# Substitutions in a nanobody against a NIPSNAP domain-containing protein

The target was a NIPSNAP domain-containing protein, possibly a single domain of it. The modelled site ran from a group of helices onto a neighbouring strand, mixing aromatic and aliphatic side chains with charged ones.

Target sequence: MLTCIIRYDIDPTKRAAFEQYARNWGQCIPRNGADLIGYFSPREGSSTLAYGIYNIDDLAAYERYRASLAADPLGRENYEFAMTEKFIRAEDRTWLARVDQG

Starting nanobody (VHH): EVQLVESGGGVVQPGGSLRLSCAASGFPVLFYPLYWYRQAAGIERELIASIDPSDYTDYVDSVKGRFTISRDNSENTMYLQMNSLRAEDTGLYYCAKSRTQTFLLLDPTEEDADVWGQGTLVTVSS

Predicted structure:
């Protein structure tokens, strides 16, 4: 199992747009085969730091997820929404393996 | 070892076509934005095409409609199809890999790339 953490630096004046973007991914991500843990917008401390976090079983599952997502009209619209409205100033993705707490 | 190796450069007449390849090893191309840059003699290297992990693309105005960037994740290779070539397209063409995994092409600079190929020469002349 792989965990993707997407770290965002958002324009703090456009938080509502980022939250709509996150809700749109909330529909797209699960229906295309990833296990969405959640989206998180700024609350206390940073006004610009946000996260999206999901699980995927392995690289093969990720490739299928990406192909399925590419065919999803809401996913394409959401990408274009971010590129047009510019509420995301930077995005960085990190892939993690869960540490067993056994 | 992380590497990028370009191929497919050569000499072509104006109006001709070439297809450049960028073979990657040491990392899966599906996780990273990838870039094509070119450098003409006496000029700074310029970004001409980008592709992100969602297969969204961006191009500099001078190549839009003539060049097509693509990726083949199973061969771990990126391509640049160059059509309707002009004399001003002459230069050294580099592929590059983004330092970070992002799905958004947010105005990349050369500092956003951490791995570069050695370049392949394209000459457009009669």
């Amino acid at each position: 199992m792989l965990t993707c953490i997407i770290r965002y630096d958002i324009d703090p004046t456009k938080r509502a747009a980022f939250e709509q973007y996150a809700r749109n991914w909330g529909q797209c991500i699960p229906r295309n085969g990833a296990d969405l843990i959640g989206y998180f917008s700024p609350r206390e401390g940073s006004s610009t730091l946000a996260y999206g976090i999901y699980n995927i079983d392995d690289l093969a599952a990720y490739e299928r997820y990406r192909a399925s997502l590419a065919a999803d009209p809401l996913g394409r619209e959401n990408y274009e929404f971010a590129m047009t409205e510019k509420f995301i100033r930077a995005e960085d993705r990190t892939w993690l393996a869960r540490v067993d707490q056994g | 070892e992380v590497q990028l190796v370009e191929s497919g450069g050569g000499v072509v007449q104006p109006g001709g076509s070439l297809r450049l390849s960028c073979a990657a090893s040491g990392f899966p191309v599906l996780f990273y934005p990838l870039y094509w840059y070119r450098q003409a003699a006496g000029i700074e290297r310029e970004l001409i095409a980008s592709i992100d992990p969602s297969d969204y693309t961006d191009y500099v105005d001078s190549v839009k409609g003539r060049f097509t960037i693509s990726r083949d994740n199973s061969e771990n290779t990126m391509y640049l199809q160059m059509n309707s070539l002009r004399a001003e397209d002459t230069g050294l063409y580099y592929c590059a890999k983004s330092r970070t995994q992002t799905f958004l092409l947010l105005d990349p600079t050369e500092e956003d790339a951490d791995v570069w190929g050695q370049g392949t020469l394209v000459t457009v002349s009669s």

All structures and binding outcomes here came from computation, and none was measured. Numbering is sequential along each chain, following no antibody scheme.

At the start, the binder's CDR1 lay against target Leu59, Tyr62, Glu63 and Trp95, CDR2 reached target Arg66, Arg76 and Tyr79, and CDR3 followed the target strand around Glu91 and Arg93. Each step was made from, and compared with, the reference, meaning the best design so far.

## Step 1: Phe31Ser and Phe103Trp

Together, Phe31Ser and Phe103Trp had a strongly negative predicted effect. Binder Phe31 had rested against target Leu59, Tyr62 and Trp95, and binder Phe103 against target Arg66 and Arg93. The variant could not be placed reliably. Serine may have left a hydrophobic patch uncovered, or tryptophan may have been too bulky.

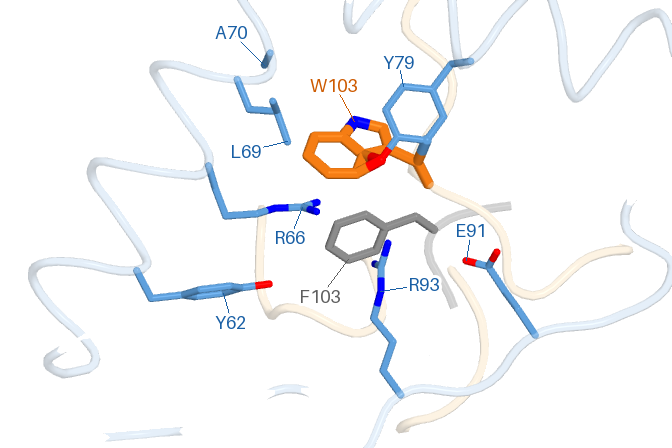
Phe103Trp near target Arg66, Tyr79 and Arg93, with the old side chain gray, the new one orange and target residues blue. Throughout, dashed lines are the polar contacts of just the one model drawn; a bond that most other predictions lack is treated as absent in the text.

## Step 2: Ser54Glu and Gln101Tyr

The predicted effect of Ser54Glu with Gln101Tyr was negative. Binder Ser54 had hydrogen-bonded to target Arg66, and binder Gln101 to target Trp95 and the Arg93 backbone. Glutamate might seem a natural partner for arginine, but no dependable complex emerged to show what either new residue did.

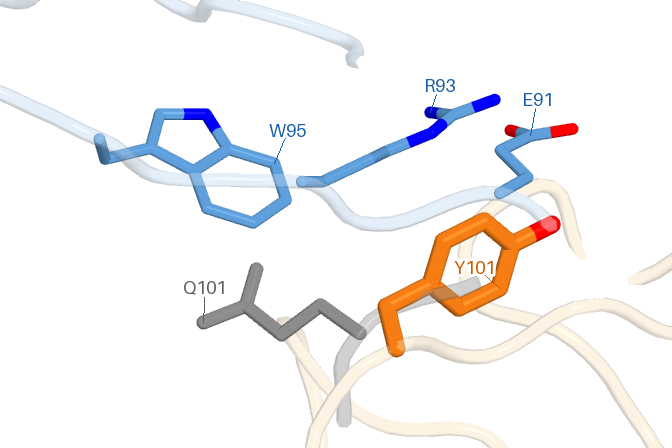
Gln101Tyr beside target Glu91, Arg93 and Trp95.

## Step 3: Leu106Ile

Leu106Ile, in CDR3, had a negative predicted effect. The leucine had leaned on target Ala90, while the variant's placement was uncertain. Isoleucine branches closer to the backbone, which may have disturbed the loop.

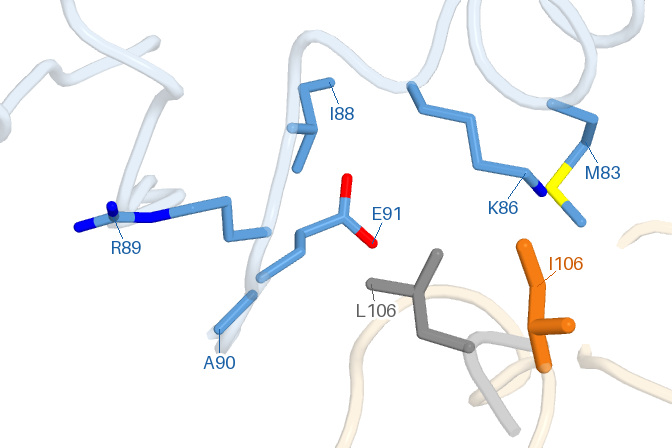
Leu106Ile, overlaid on the earlier design's pose, near target Met83, Ile88 and Ala90.

## Step 4: Leu105Trp

For Leu105Trp the prediction was negative, leaving the starting design as the reference. This CDR3 leucine had only grazed target Tyr79 and Met83. An indole could in principle reach further, but without a trustworthy model of the variant, the contacts offered no explanation.

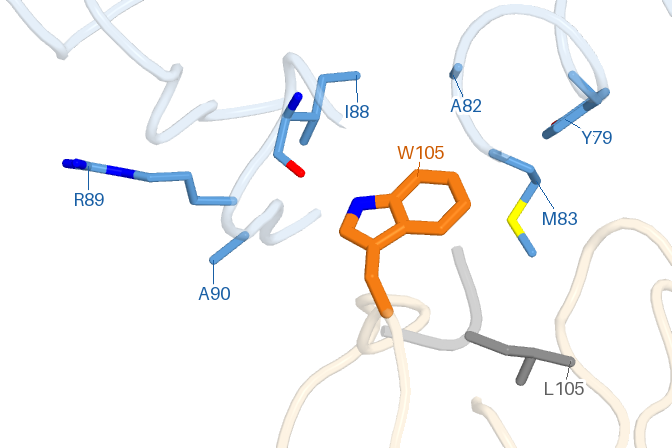
Leu105Trp with target Tyr79, Met83 and Ile88.

## Step 5: Pro53Ile

Pro53Ile had a positive predicted effect and entered the reference. Where the CDR2 proline had merely brushed target Arg66, isoleucine packed against both Arg66 and Arg93, probably exploiting the nonpolar stems of these arginines.

CDR3 adjusted too. Binder Phe103 gained packing against target Trp25 and Tyr79, and the binder's Leu104 backbone bonded to target Glu91, although hydrogen bonds from binder Gln101, Thr102 and Phe103 were lost.

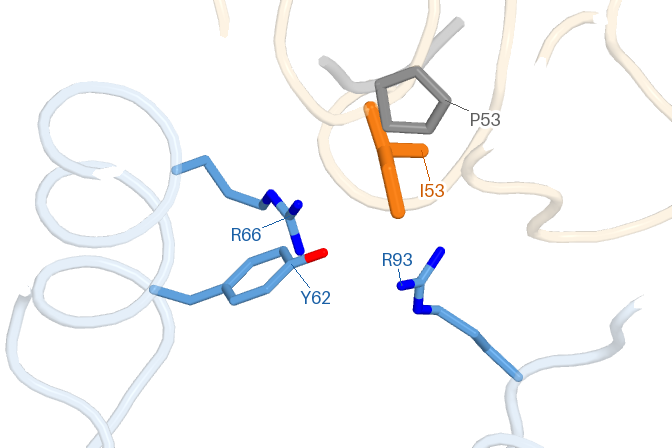
Pro53Ile beside target Tyr62, Arg66 and Arg93.

## Step 6: Ile53Gln and Thr102Gln

Combining Ile53Gln with Thr102Gln gave a strongly negative prediction. Binder Ile53 had lain against target Arg66 and Arg93, whereas binder Thr102 scarcely reached target Glu91 and Arg93. Losing the isoleucine's packing was a plausible cause, but the substitutions came together and yielded no reliable complex.

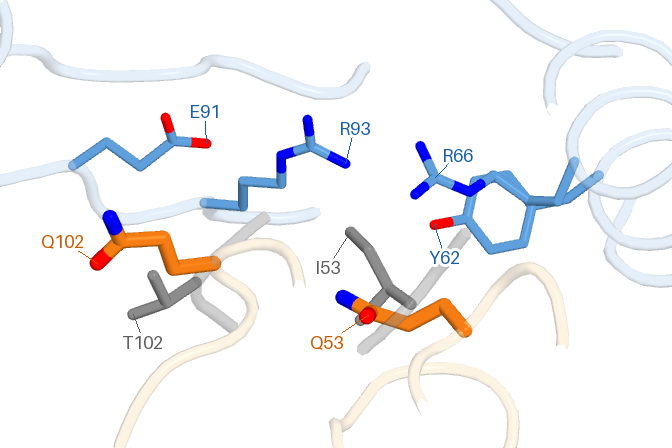
Ile53Gln and Thr102Gln near target Arg66, Glu91 and Arg93.

## Step 7: Thr102Ser and Phe103Ser

The predicted effect of Thr102Ser and Phe103Ser was positive, and both were carried forward. Binder Ser102 settled against target Glu91, which threonine had only skimmed. Binder Ser103 gave up the ring's contacts with target Trp25, Arg66, Tyr79 and Arg93, but added a side-chain hydrogen bond to Glu91 alongside the existing backbone one.

Nearby, binder Gln101 gained a backbone bond to target Asp92, and binder Leu104 lost its bond to target Glu91. Smaller residues may have seated the loop better along the strand, though neither substitution could be credited alone.

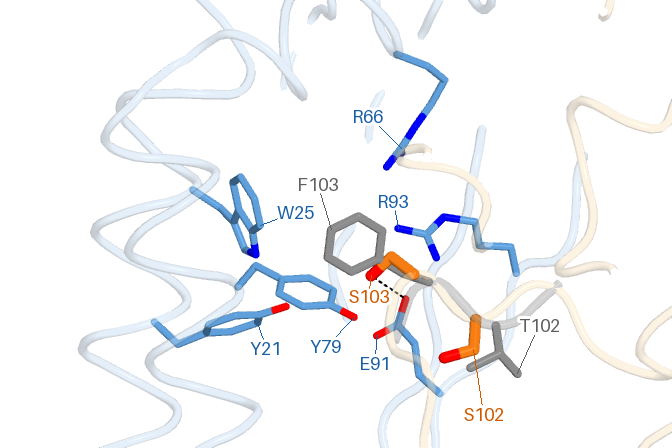
Phe103Ser and Thr102Ser among target Trp25, Tyr79, Glu91 and Arg93.

## Step 8: Phe31Tyr and Tyr56Leu

Phe31Tyr with Tyr56Leu came out strongly negative in the prediction. Binder Phe31 had contacted target Leu59, Tyr62 and Trp95, and binder Tyr56 had covered target Arg76 and Tyr79. The variant found no convincing position. Burying a hydroxyl in the first patch or removing a ring from the second could each have been costly.

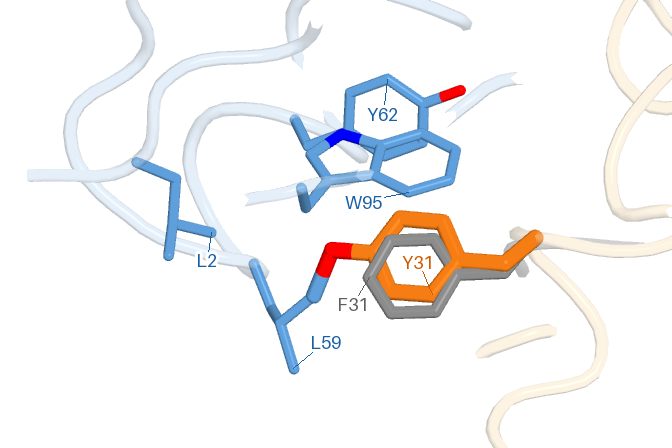
Phe31Tyr beside target Leu59, Tyr62 and Trp95.

## Step 9: Asp52Asn and Ala113Ile

Asp52Asn and Ala113Ile produced a positive predicted effect, and both joined the reference. Binder Asn52 kept the aspartate's hydrogen bond to target Tyr79, while CDR3 position 113 made no lasting target contact before or after. Binder Ser54 gained packing against target Tyr79, and binder Ser102 lost its packing against target Glu91. These small shifts did not explain the gain.

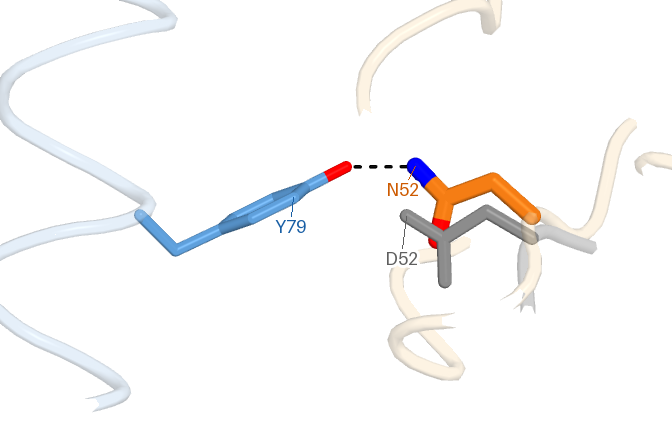
Asp52Asn next to target Tyr79.

## Step 10: Ser103Met

Ser103Met was neutral in the prediction, so serine stayed. Methionine kept the backbone bond to target Glu91 and traded the side-chain bond for packing against target Trp25 and Tyr79. Binder Ser102 picked up a hydrogen bond to that glutamate, perhaps helping to balance the exchange.

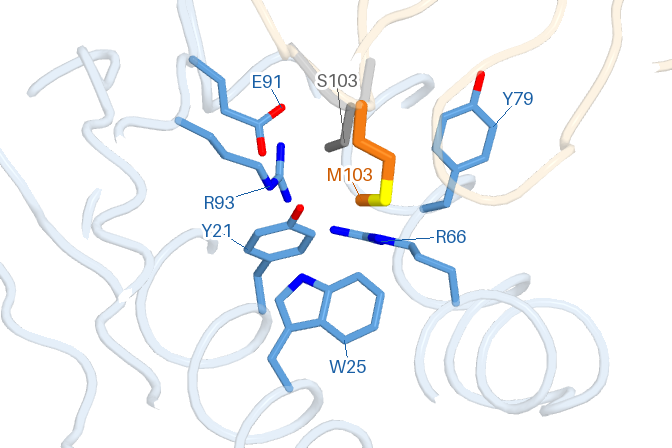
Ser103Met near target Trp25, Tyr79 and Glu91.

## Step 11: Gln101Asp and Ser102Asn

With Gln101Asp and Ser102Asn, the predicted effect was strongly negative. Binder Asp101 still engaged target Arg93 but lost the glutamine's hydrogen bonds to target Trp95 and Asp92. Binder Asn102 packed against target Glu91, which serine had hardly met. Aspartate was probably too short to reach the indole, and its charge may have been unwelcome beside the strand's acids, although asparagine could have contributed.

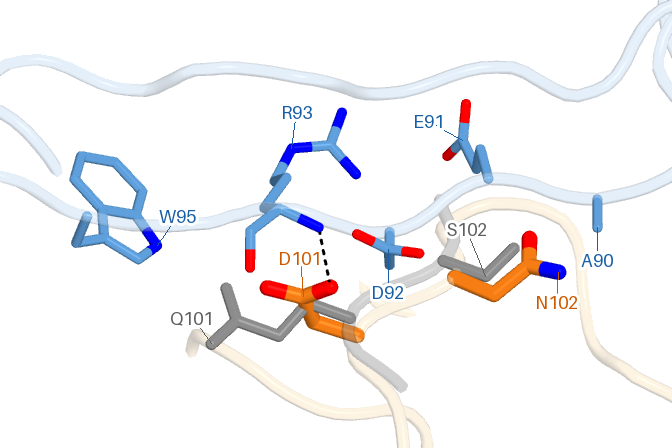
Gln101Asp and Ser102Asn along target Glu91, Asp92, Arg93 and Trp95.

## Step 12: Ile53Val and Leu104Trp

Pairing Ile53Val with Leu104Trp had a large negative predicted effect. Valine kept the backbone bond to target Arg66 but no longer packed against it. Binder Leu104 had nestled among target Tyr79, Ala82, Met83 and Ile88, whereas tryptophan left Tyr79 and extended to Ala90 and Glu91.

Target Arg66 also changed partners, losing its bond to binder Ser54, forming a salt bridge with binder Asp55 and lying close to the like-charged binder Arg71. Either substitution could have upset the fit.

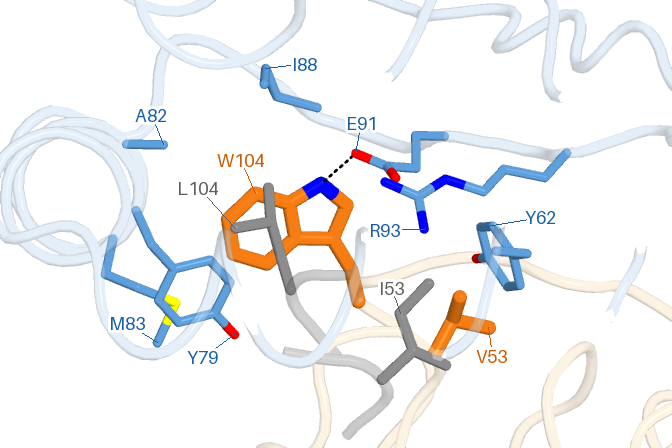
Leu104Trp and Ile53Val with target Tyr79, Met83, Ile88 and Arg93.

## Step 13: Ser103Asp

Ser103Asp left the prediction essentially unchanged and was not kept. Aspartate replaced the side-chain bond to target Glu91 with salt bridges to target Arg66 and Arg93, retaining the backbone bond. The cost of desolvating a carboxylate near that glutamate may have offset the attraction.

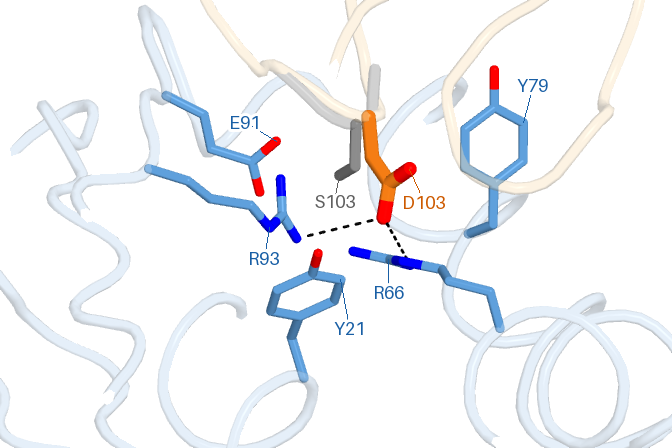
Ser103Asp among target Arg66, Glu91 and Arg93.

## Step 14: Thr100Lys

Thr100Lys had no appreciable predicted effect, and the reference stood. Both residues packed against target Asp92 from CDR3. Lysine formed no salt bridge despite the complementary charge, possibly because its amino group stayed in solvent.

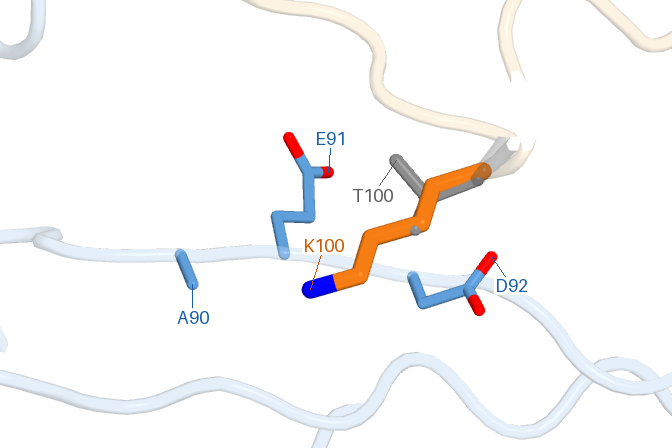
Thr100Lys near target Ala90, Glu91 and Asp92.

## Step 15: Gln101Tyr

On its own, Gln101Tyr had a strongly negative predicted effect. Tyrosine lay against target Arg93 and Trp95 but lost the hydrogen bond to Trp95 and the backbone bonds to Asp92 and Arg93. Binder Thr100 also came away from target Asp92. Aromatic packing was apparently a poor replacement for the glutamine's polar contacts.

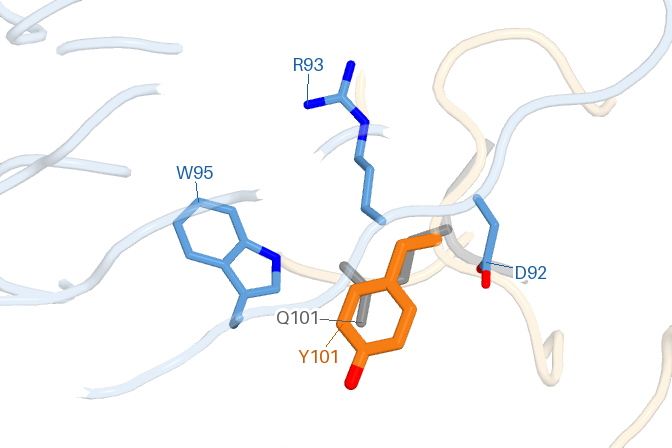
Gln101Tyr with target Asp92, Arg93 and Trp95.

## Step 16: Ile53Trp

The prediction for Ile53Trp was negative. Tryptophan preserved the contacts with target Arg66 and Arg93 and reached target Tyr62 as well. However, Arg66 lost its hydrogen bond to binder Ser54 and gained one to the backbone of binder Leu30, suggesting that the large ring disturbed a favorable arrangement.

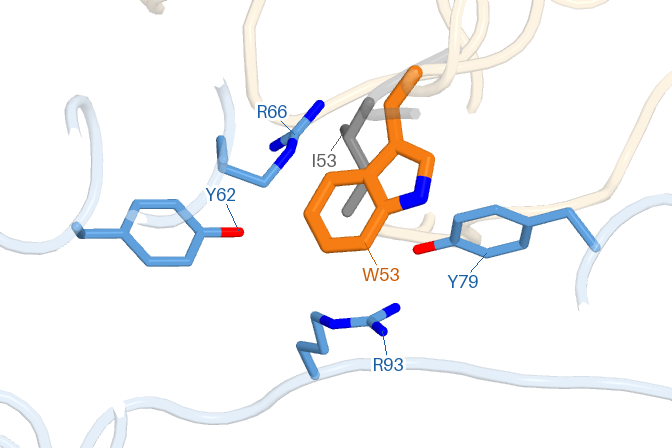
Ile53Trp beside target Tyr62, Arg66 and Arg93.

## Step 17: Ile53Met and Gln101Tyr

Ile53Met together with Gln101Tyr gave a large negative predicted effect. Methionine still packed against target Arg66 and Arg93 but lost the backbone bond to Arg66. Binder Tyr101 this time made backbone bonds to target Asp92 and Arg93, yet had no hydrogen bond to target Trp95. Since tyrosine alone had been strongly negative, methionine's share remained unclear.

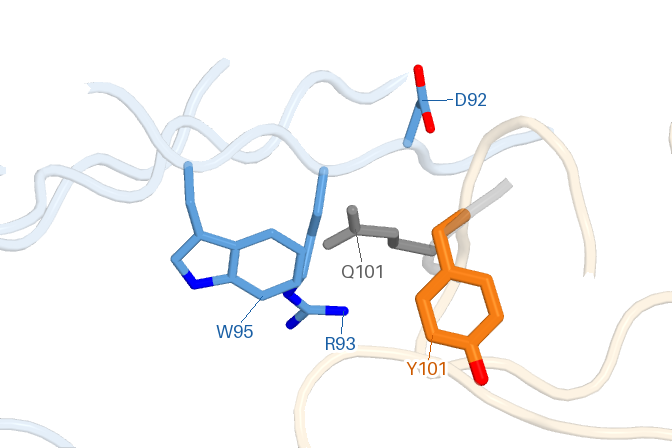
Gln101Tyr alongside target Asp92, Arg93 and Trp95.

## The final design: Asp52Asn, Pro53Ile, Thr102Ser, Phe103Ser and Ala113Ile

The reference from step 9 was the best overall. It ranked far above the start, with a moderately confident predicted interface.

Final sequence: EVQLVESGGGVVQPGGSLRLSCAASGFPVLFYPLYWYRQAAGIERELIASINISDYTDYVDSVKGRFTISRDNSENTMYLQMNSLRAEDTGLYYCAKSRTQSSLLLDPTEEDIDVWGQGTLVTVSS

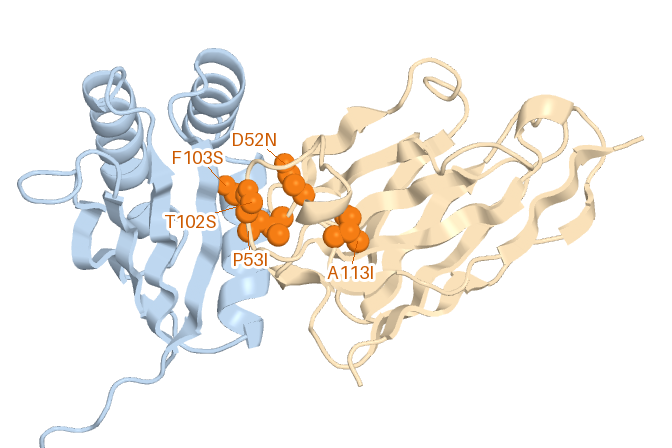
The whole final complex, with the target pale blue, the binder pale orange and side chains that differ from the start as orange spheres.

Against the helices, the predictions favored hydrophobic side chains of moderate size. The clearest case was binder Ile53 against target Arg66 and the adjacent strand's Arg93, where it outranked both proline and tryptophan. Binder Leu30 and Phe31 covered the patch around target Leu59 and Tyr62, and binder Leu104 the patch around target Met83 and Ile88. Binder Asn52, Ser54 and Tyr56 supplied hydrogen bonds to target Tyr79, Arg66 and Glu80, respectively.

Along the strand, the predictions favored glutamine at binder position 101, whose hydrogen bond to target Trp95 was missing from every replacement that could be placed. Binder position 103 accepted serine, methionine or aspartate, each keeping its backbone bond to target Glu91, and position 100 accepted threonine or lysine.

In the binder, the predictions argued against tyrosine at 101, tryptophan at 53 or 105, and isoleucine at 106. Replacing Phe31, Ser54, Tyr56 or Leu104 also looked unfavorable, although each was changed only alongside another residue.